Q: The target is pyridoxamine 5'-phosphate oxidase from Actinomycetota.

Target sequence: MDPAPRSREARLADTRARLENDIDVWVATASSRGGAPGLVPLSFDWDGASILLATGRSTPAGRNLRETGDVRLALGGLRDVVMIDGSVVEAPLDSLPEERWDAYAVRTGWDPRAAGPDYAAYVVTPTVIQAWREYPEIADRTLMKDGRWLD

Starting minibinder: GIEEAIEEMYKELGLEEEEFAEKVAKAAKRFKSKKDRKKFLLALAQLLAGKARDARKDEEKRRHYIKLFKRVRALLK

Predicted structure:
Amino acid sequence: MDPAPRSREARLADTRARLENDIDVWVATASSRGGAPGLVPLSFDWDGASILLATGRSTPAGRNLRETGDVRLALGGLRDVVMIDGSVVEAPLDSLPEERWDAYAVRTGWDPRAAGPDYAAYVVTPTVIQAWREYPEIADRTLMKDGRWLD
Amino acid sequence: GIEEAIEEMYKELGLEEEEFAEKVAKAAKRFKSKKDRKKFLLALAQLLAGKARDARKDEEKRRHYIKLFKRVRALLK
């Protein structure tokens, strides 16, 4: 039995709560040269506008993010889904404000500034966000389009 | 050493923000090398970041650890 769909107000609130409170996200990437998709978990921080990831530039995820400038993120669960499409910019760790990394550290429990010279920041600007719990929410699942919340 | 100083400060995580910061500053001054002082402060900040994450279901305790973390970060500047 499928539960009744949440109101859009509830879906927006629940999605924002995950962005504010979750600490890890699945990161799906594609190679600019083709091949199998990449999928890895990474820690993240959310500042209200962008999602901050950190990983090694020489990792497959780091390479894919840098070369394509695109990412899909999966947050939540398989029956409580949040999917995020975004554009991505790679940046040196020290190019971001210290308070951005402080927030990342207290949220995730680790600080990429100490991870070594291969690590870089990957700043994701969401463009599309879709969230749904079960079939009844699929038809109205889009909460952000063209980088703007649809409230 | 650094490990001993970290163990000392670990026992003091319950102190009020200002008293904690004073003890951290005193512990840091025992290192004559700026390199070792920085290593100590970074290690302590890392410990506090982990405490803040682990306290995610206890907002009062989490706020406390974040305050301590920020005080340690301020000593790095």

A: Every structure and every effect on binding described here comes from computation, not from experiment.

Q: The first step changes isoleucine 66 to valine and phenylalanine 69 to tyrosine, both in the binder's fourth helix. What happens?

A: Ile66 rests on the target's Val106, and Phe69 on its Asp102, Ala105 and Val106. Predicted affinity increases, and this becomes the template, the design that further substitutions build on. The packing persists, and Tyr69 adds hydrogen bonds to target Asp111 and Arg113, while binder Arg62 loses its bond to the Val106 backbone. Either substitution could account for the gain.

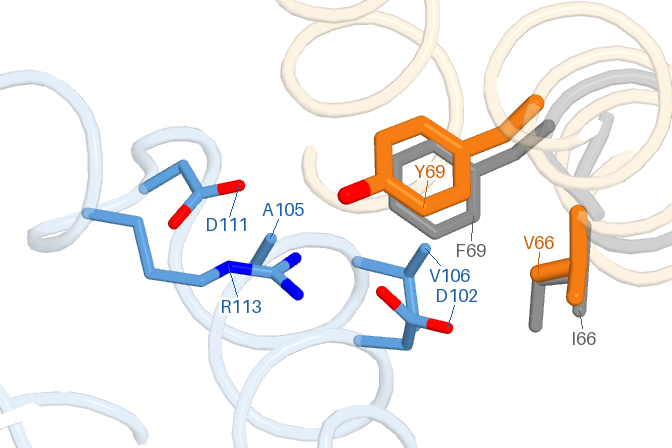
Phenylalanine 69 to tyrosine and isoleucine 66 to valine, with old side chains gray, new ones orange, and target Asp102, Ala105, Val106, Asp111 and Arg113 blue. Here and below, any dashes link polar atoms that lie close in one sampled model; the text follows the consensus of the predictions, so the two can differ.

Q: What about valine 24 to alanine with glutamine 46 to asparagine?

A: Val24, in the second helix, has no lasting target contact; Gln46, in the third, hydrogen-bonds to the backbone of target Gly109. The pair is predicted to be harmless, and the template stays. The shorter Asn46 only grazes Gly109 and Asp111, so that bond seems dispensable.

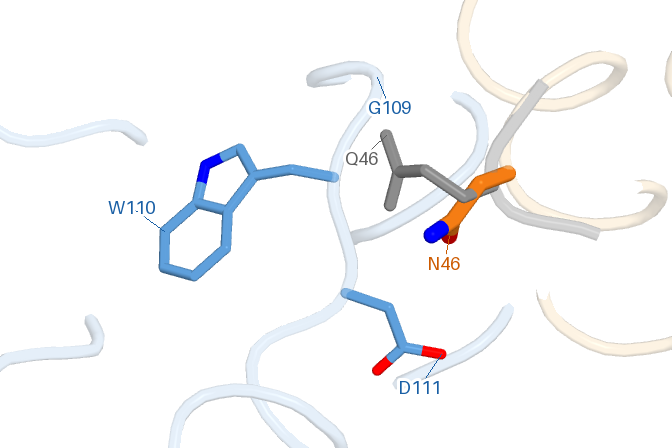
Glutamine 46 to asparagine beside target Gly109, Trp110 and Asp111.

Q: And arginine 53 to glutamine with tyrosine 69 to tryptophan?

A: Arg53, in the third helix, lies against target Ile23, Arg107, Thr108 and Gly109, and its backbone hydrogen-bonds to that of Val106. Tyr69 has the packing and bonds just described. Predicted affinity decreases sharply, and no reliable arrangement of the complex emerges. Lost reach at 53 or extra bulk at 69 could be responsible.

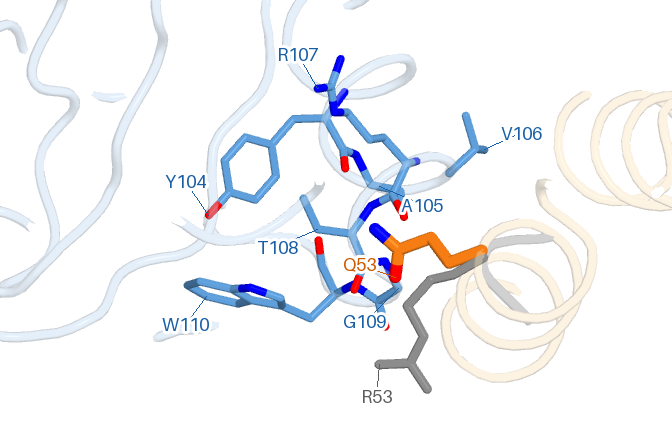
Arginine 53 to glutamine, overlaid on the template's pose, with target residues Tyr104 through Trp110.

Q: How does lysine 51 to glutamate with arginine 53 to lysine fare?

A: Lys51, also in the third helix, does not steadily touch the target, whereas Arg53 covers its Ile23 and Arg107 through Gly109. Predicted affinity is about the same, leaving the template in place. Lys53 reproduces those contacts, suggesting that another long, positive side chain can serve.

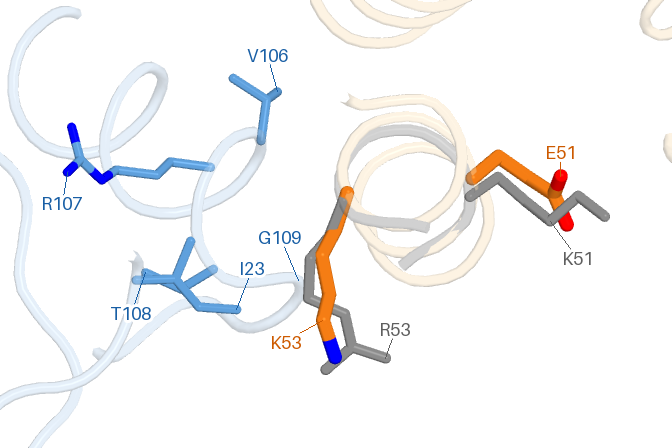
Arginine 53 to lysine and lysine 51 to glutamate, with target Ile23 and Val106 through Gly109.

Q: What does alanine 52 to isoleucine do alone?

A: Ala52 sits in the third helix against target Val106. The substitution is predicted to weaken binding greatly, and the binder's placement becomes uncertain. The gap probably fits a methyl group but not a branched side chain.

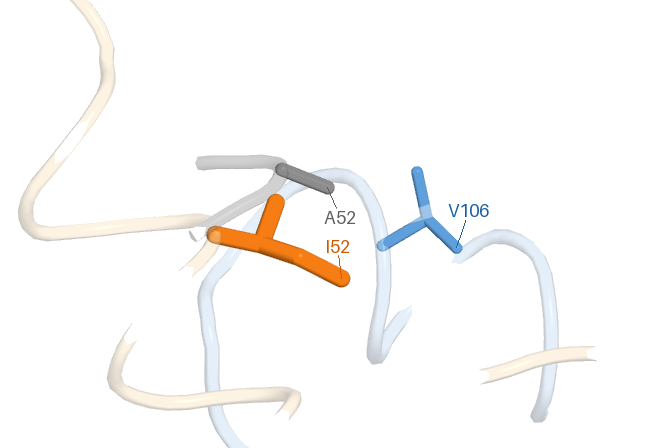
Alanine 52 to isoleucine next to target Val106.

Q: How about glutamine 46 to tryptophan with tyrosine 69 to asparagine?

A: Gln46 bonds to the target's Gly109 backbone, and Tyr69 covers its Asp102, Ala105 and Val106. The calculation strongly disfavors the pair and gives no trustworthy complex. Crowding at 46 and loss of the ring at 69 are both plausible causes.

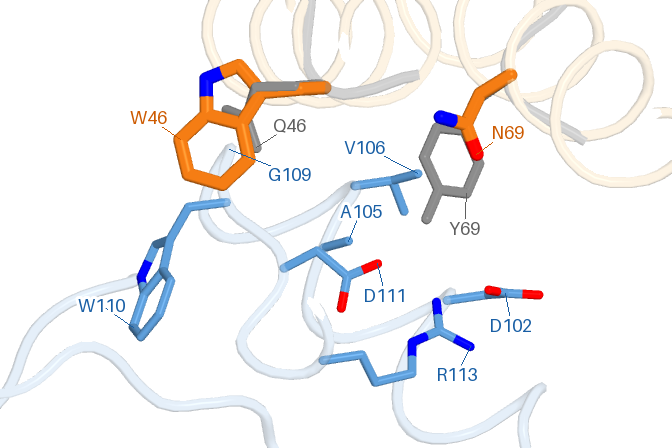
Tyrosine 69 to asparagine and glutamine 46 to tryptophan, overlaid on the template's pose, near target Asp102, Ala105, Val106, Gly109 and Asp111.

Q: What follows from glutamate 16 to aspartate with arginine 56 to lysine?

A: Both lie in binder loops. Glu16 has no stable partner on the target, and Arg56 just brushes its Asn21 and Ile23. This step is expected to hurt. Lys56 brushes only Asn21, but such marginal contacts do not really explain the decline.

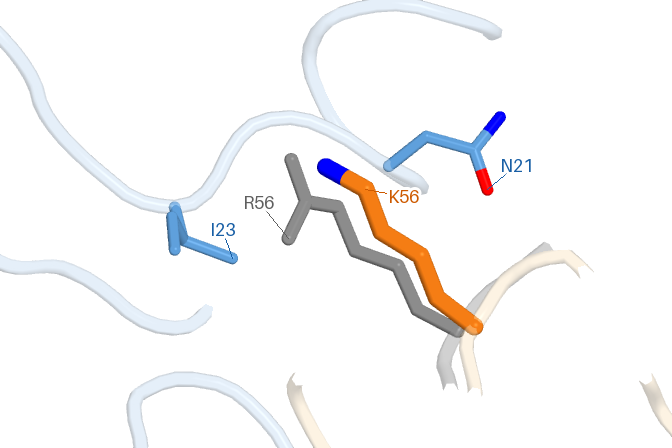
Arginine 56 to lysine near target Asn21 and Ile23.

Q: And glutamine 46 to asparagine with alanine 49 to leucine?

A: Gln46 bonds to target Gly109, while Ala49, a helical turn along, nestles against target Ala105 and Gly109. Predicted affinity decreases steeply, with no dependable placement. Since Asn46 is tolerated in the second step, the likelier cause is leucine overfilling a tight spot.

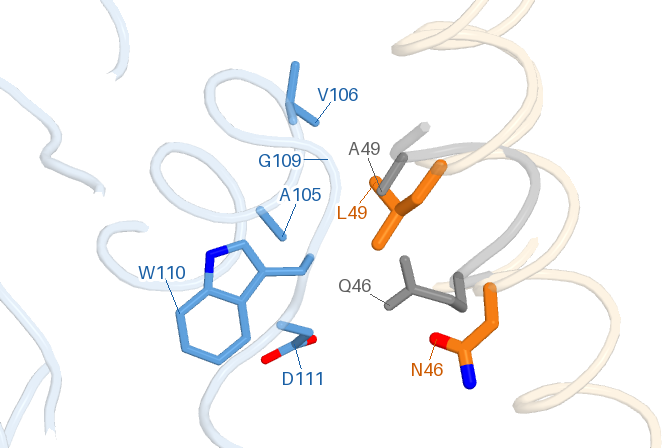
Alanine 49 to leucine and glutamine 46 to asparagine, with target Ala105, Val106 and Gly109 through Asp111.

Q: What about leucine 42 to aspartate with tyrosine 69 to phenylalanine?

A: Leu42, in the third helix, makes no consistent target contact, and Tyr69 hydrogen-bonds to target Asp111 and Arg113. The step is predicted to strengthen binding, and both substitutions enter the template. Phe69 gives up those bonds but keeps its packing, and Asp42 meets target Ala114. Binder Gln46 moves its bond from the backbone of Gly109 to that of Asp111 and leans on that residue, while binder Arg73 settles against Arg113. This rearrangement may explain the gain, though neither substitution is isolated.

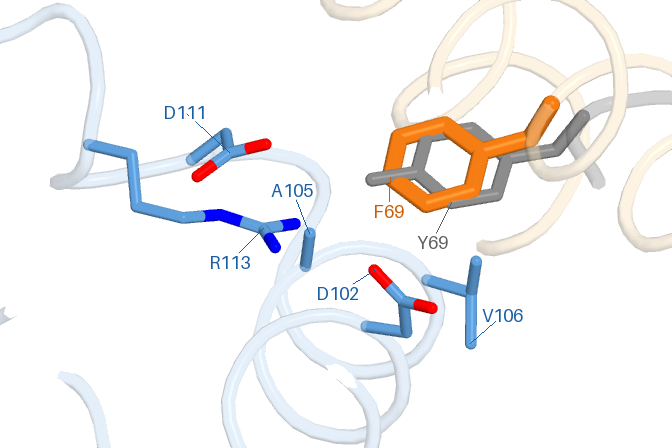
Tyrosine 69 to phenylalanine among target Asp102, Ala105, Val106, Asp111 and Arg113.

Q: How does arginine 53 to tyrosine with phenylalanine 69 to valine compare?

A: Arg53 has its earlier contacts plus a hydrogen bond to the target's Thr108 backbone; Phe69 lies on target Asp102, Ala105 and Val106. The pair is predicted to be very harmful, and the interface is left undefined. A rigid ring may not follow arginine's path, and valine may be too small to replace phenylalanine.

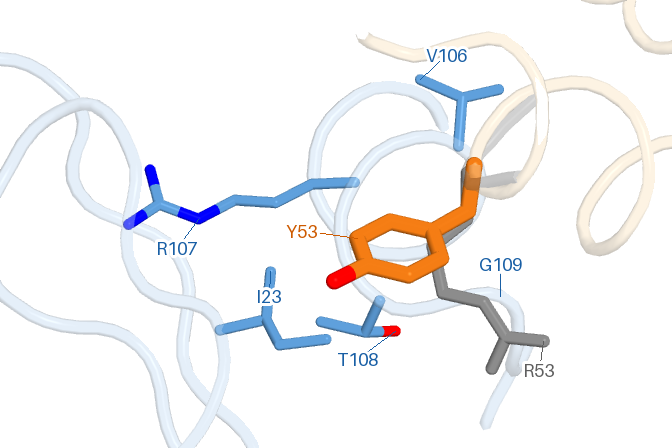
Arginine 53 to tyrosine, overlaid on the template's pose, with target Ile23 and Val106 through Gly109.

Q: What if the only substitution is arginine 73 to alanine?

A: Arg73, in the fourth helix, forms salt bridges with target Glu98 and Asp111 and touches the similarly charged Arg113. Predicted affinity decreases greatly, and the binder finds no convincing position. The salt bridges apparently outweigh any repulsion from Arg113.

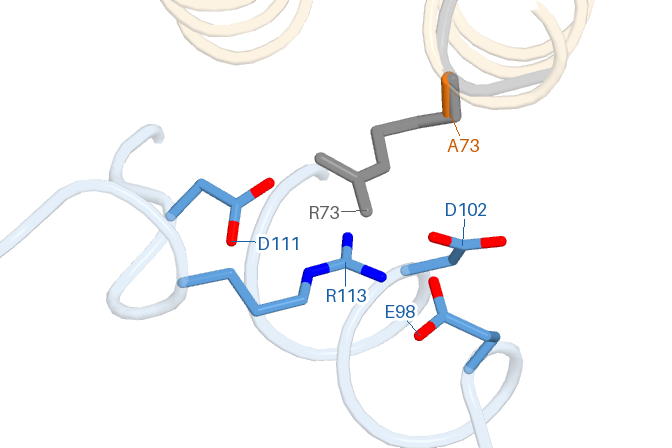
Arginine 73 to alanine, overlaid on the template's pose, with target Glu98, Asp102, Asp111 and Arg113.

Q: And aspartate 42 to glutamate with phenylalanine 69 to tyrosine?

A: Asp42 touches target Ala114, and Phe69 the helical patch around target Ala105. The calculation disfavors this step. Tyr69 regains its bonds to Asp111 and Arg113, but Glu42 loses Ala114, binder Gln46 returns to Gly109, and binder Arg73 no longer rests on Arg113. The earlier rearrangement is undone, which suggests that added hydrogen bonds matter less here than overall fit.

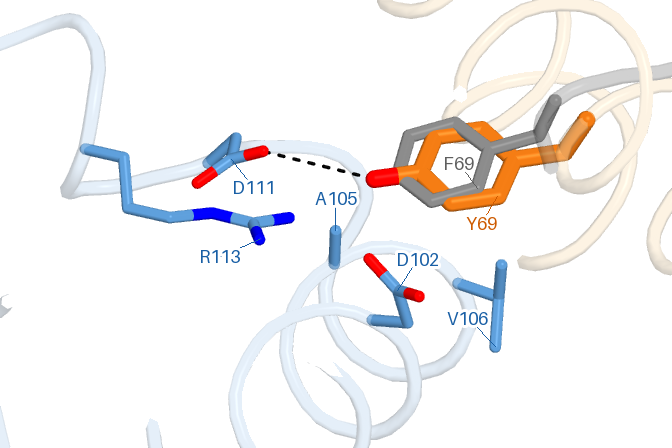
Phenylalanine 69 to tyrosine among target Asp102, Ala105, Val106, Asp111 and Arg113.

Q: What does glutamine 46 to asparagine do by itself on this template?

A: Gln46 leans on target Asp111 and bonds to its backbone. The substitution is predicted to be helpful and joins the template. Asn46 keeps the bond without the packing, perhaps with less flexibility to give up. Its neutral showing in the second step, when the partner is Gly109, suggests that the best length depends on context.

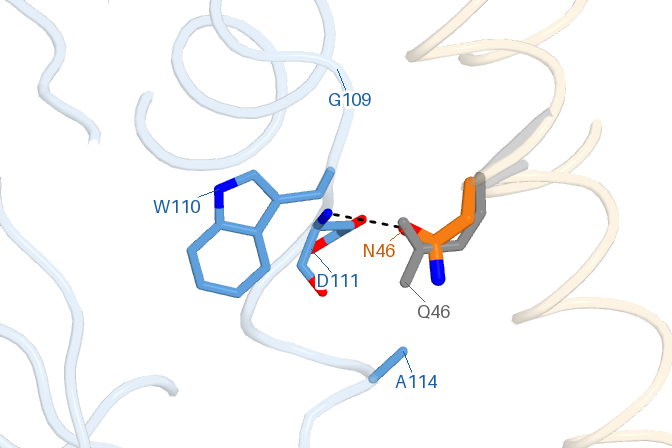
Glutamine 46 to asparagine beside target Gly109, Trp110, Asp111 and Ala114.

Q: How about asparagine 46 to glutamine with arginine 53 to asparagine?

A: Asn46 holds the target's Asp111 backbone, and Arg53 spans its Ile23 and Val106 through Gly109. This is expected to hurt badly. Gln46 keeps the Asp111 bond, while Asn53 bonds to the Arg107 backbone and touches Thr108 and Gly109 but misses Ile23. Reversing the previous gain probably costs something, and the shorter reach at 53 likely adds to it.

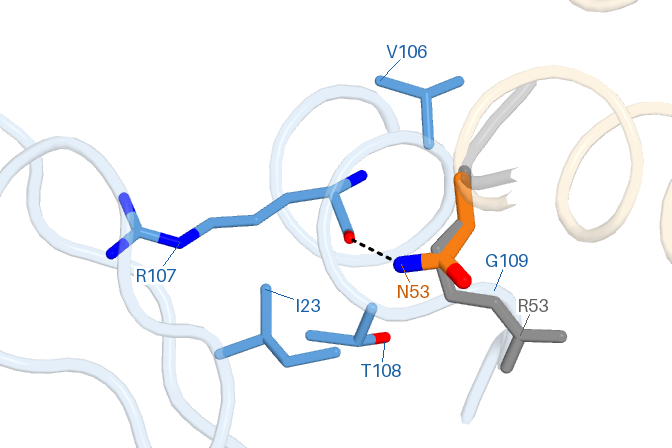
Arginine 53 to asparagine with target Ile23 and Val106 through Gly109.

Q: What comes of aspartate 42 to proline with arginine 73 to isoleucine?

A: Asp42 contacts target Ala114, and Arg73 pairs with target Glu98 and Asp111. Binding is predicted to weaken severely, with no credible docking. Isoleucine, like alanine, cannot form salt bridges, and proline may also disturb the third helix.

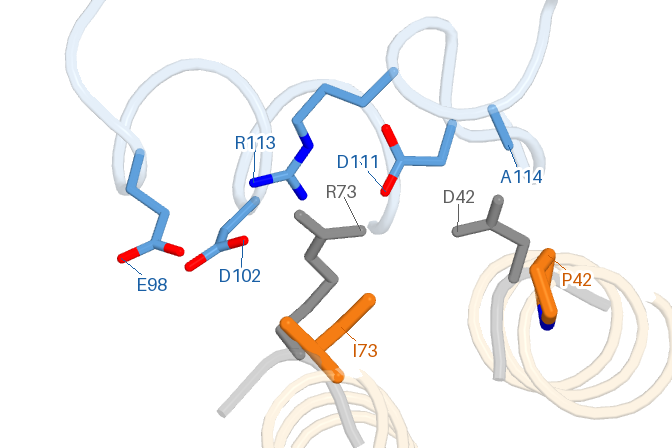
Arginine 73 to isoleucine and aspartate 42 to proline, with target Glu98, Asp102, Asp111, Arg113 and Ala114.

Q: And alanine 49 to glutamine?

A: Ala49 is tucked against target Ala105 and Gly109. The substitution is heavily disfavored by the calculation, and the new contacts cannot be trusted. With both polar glutamine and nonpolar leucine appearing in poor variants, size is the probable problem.

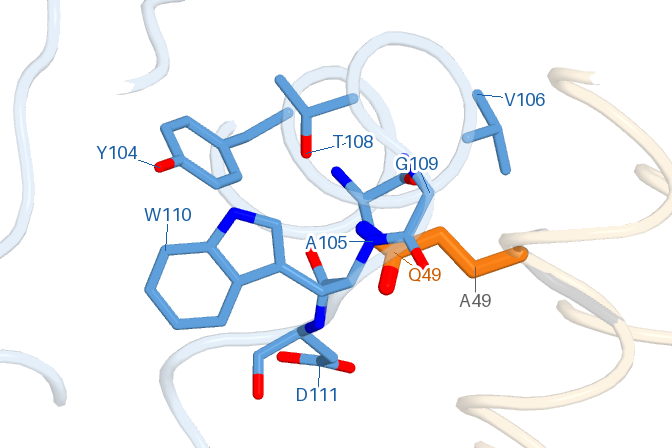
Alanine 49 to glutamine, overlaid on the template's pose, near target Tyr104, Ala105, Gly109 and Trp110.

Q: What about alanine 52 to methionine with arginine 53 to serine?

A: Ala52 meets target Val106, and Arg53 the adjoining stretch through Gly109, plus Ile23. A large decrease in predicted affinity follows, without a well-defined complex. Bulk at 52, shortness at 53 or both could explain it, in line with earlier steps.

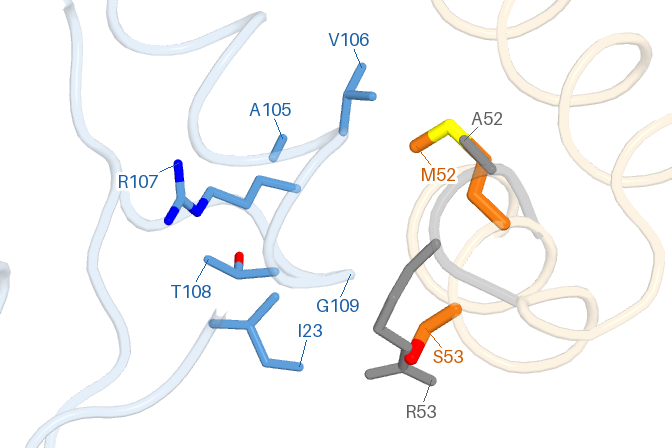
Arginine 53 to serine and alanine 52 to methionine, with target Ile23 and Ala105 through Gly109.

Q: How does phenylalanine 20 to tryptophan with arginine 53 to lysine turn out?

A: Phe20, in the second helix, has no persistent target contact; Arg53 has its usual packing and bonds to target Val106 and Thr108. Predicted affinity hardly moves, so the template is retained. Lys53 loses those bonds and the Arg107 contact but still meets Ile23, Thr108 and Gly109, implying that reach, and perhaps charge, matters more than the bonds.

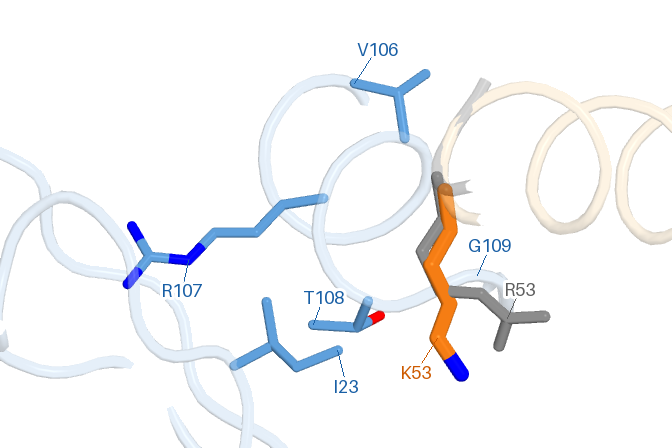
Arginine 53 to lysine with target Ile23 and Val106 through Gly109.

Q: And aspartate 42 to glutamate with arginine 53 to valine?

A: Asp42 rests on target Ala114, and Arg53 extends across target Arg107 through Gly109 to Ile23. The step is predicted to be very harmful. Glu42 only skims Ala114, and Val53 keeps just Thr108. The binder's Asn46, Ala52 and Arg73 lose their hold on Asp111, Val106 and Arg113 respectively, although Arg73 gains a salt bridge to target Asp102. The pair appears to unsettle the whole interface.

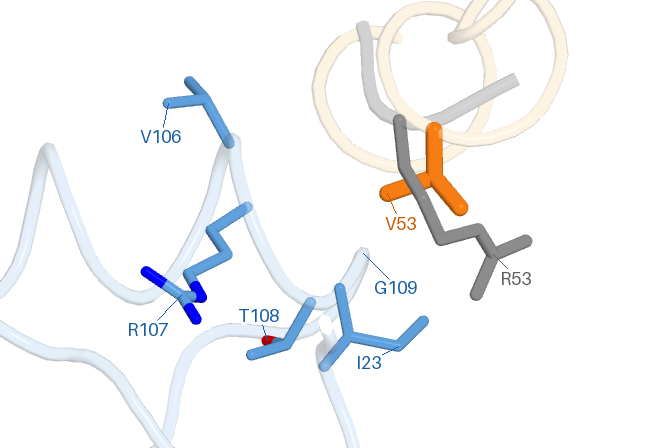
Arginine 53 to valine with target Ile23 and Val106 through Gly109.

Q: Which design comes out best overall?

A: It is the template carrying leucine 42 to aspartate, glutamine 46 to asparagine and isoleucine 66 to valine. Its predicted binding is far stronger than that of the start, and its interface is modelled with confidence.

Final sequence: GIEEAIEEMYKELGLEEEEFAEKVAKAAKRFKSKKDRKKFLDALANLLAGKARDARKDEEKRRHYVKLFKRVRALLK

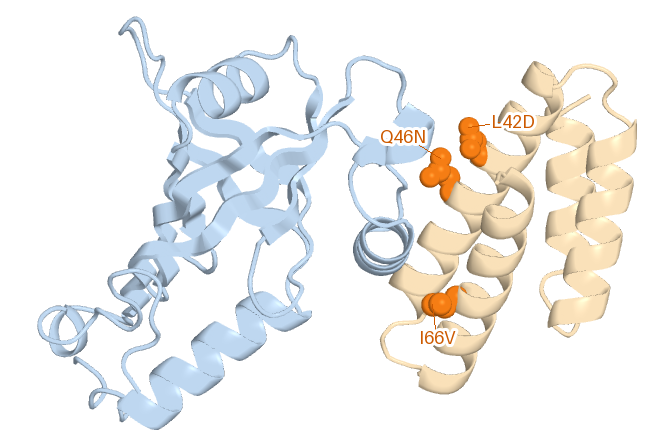
The whole final complex, with the target pale blue, the binder pale orange and side chains that differ from the start as orange spheres.

Q: What does this target want from a binder?

A: The predictions favor two helices fitted closely against the target from Glu98 to Ala114. On the binder, they favor small alanines at 49 and 52, a long, positive arginine or lysine at 53 reaching target Ile23, and arginine at 73 pairing with target Glu98 and Asp111. Phenylalanine at 69 covers target Asp102, Ala105 and Val106, with valine at 66 alongside; tyrosine also fits at 69, though its own effect is never isolated. Short polar residues suit the edge, with aspartate at 42 by target Ala114 and asparagine at 46 bonding to the Asp111 backbone.

The predictions disfavor enlarging 49 or 52 and removing the charge at 73. From paired substitutions, and so less certainly, they also argue against short or aromatic residues at 53, glutamate or proline at 42, tryptophan at 46 or 69, and loss of the ring at 69.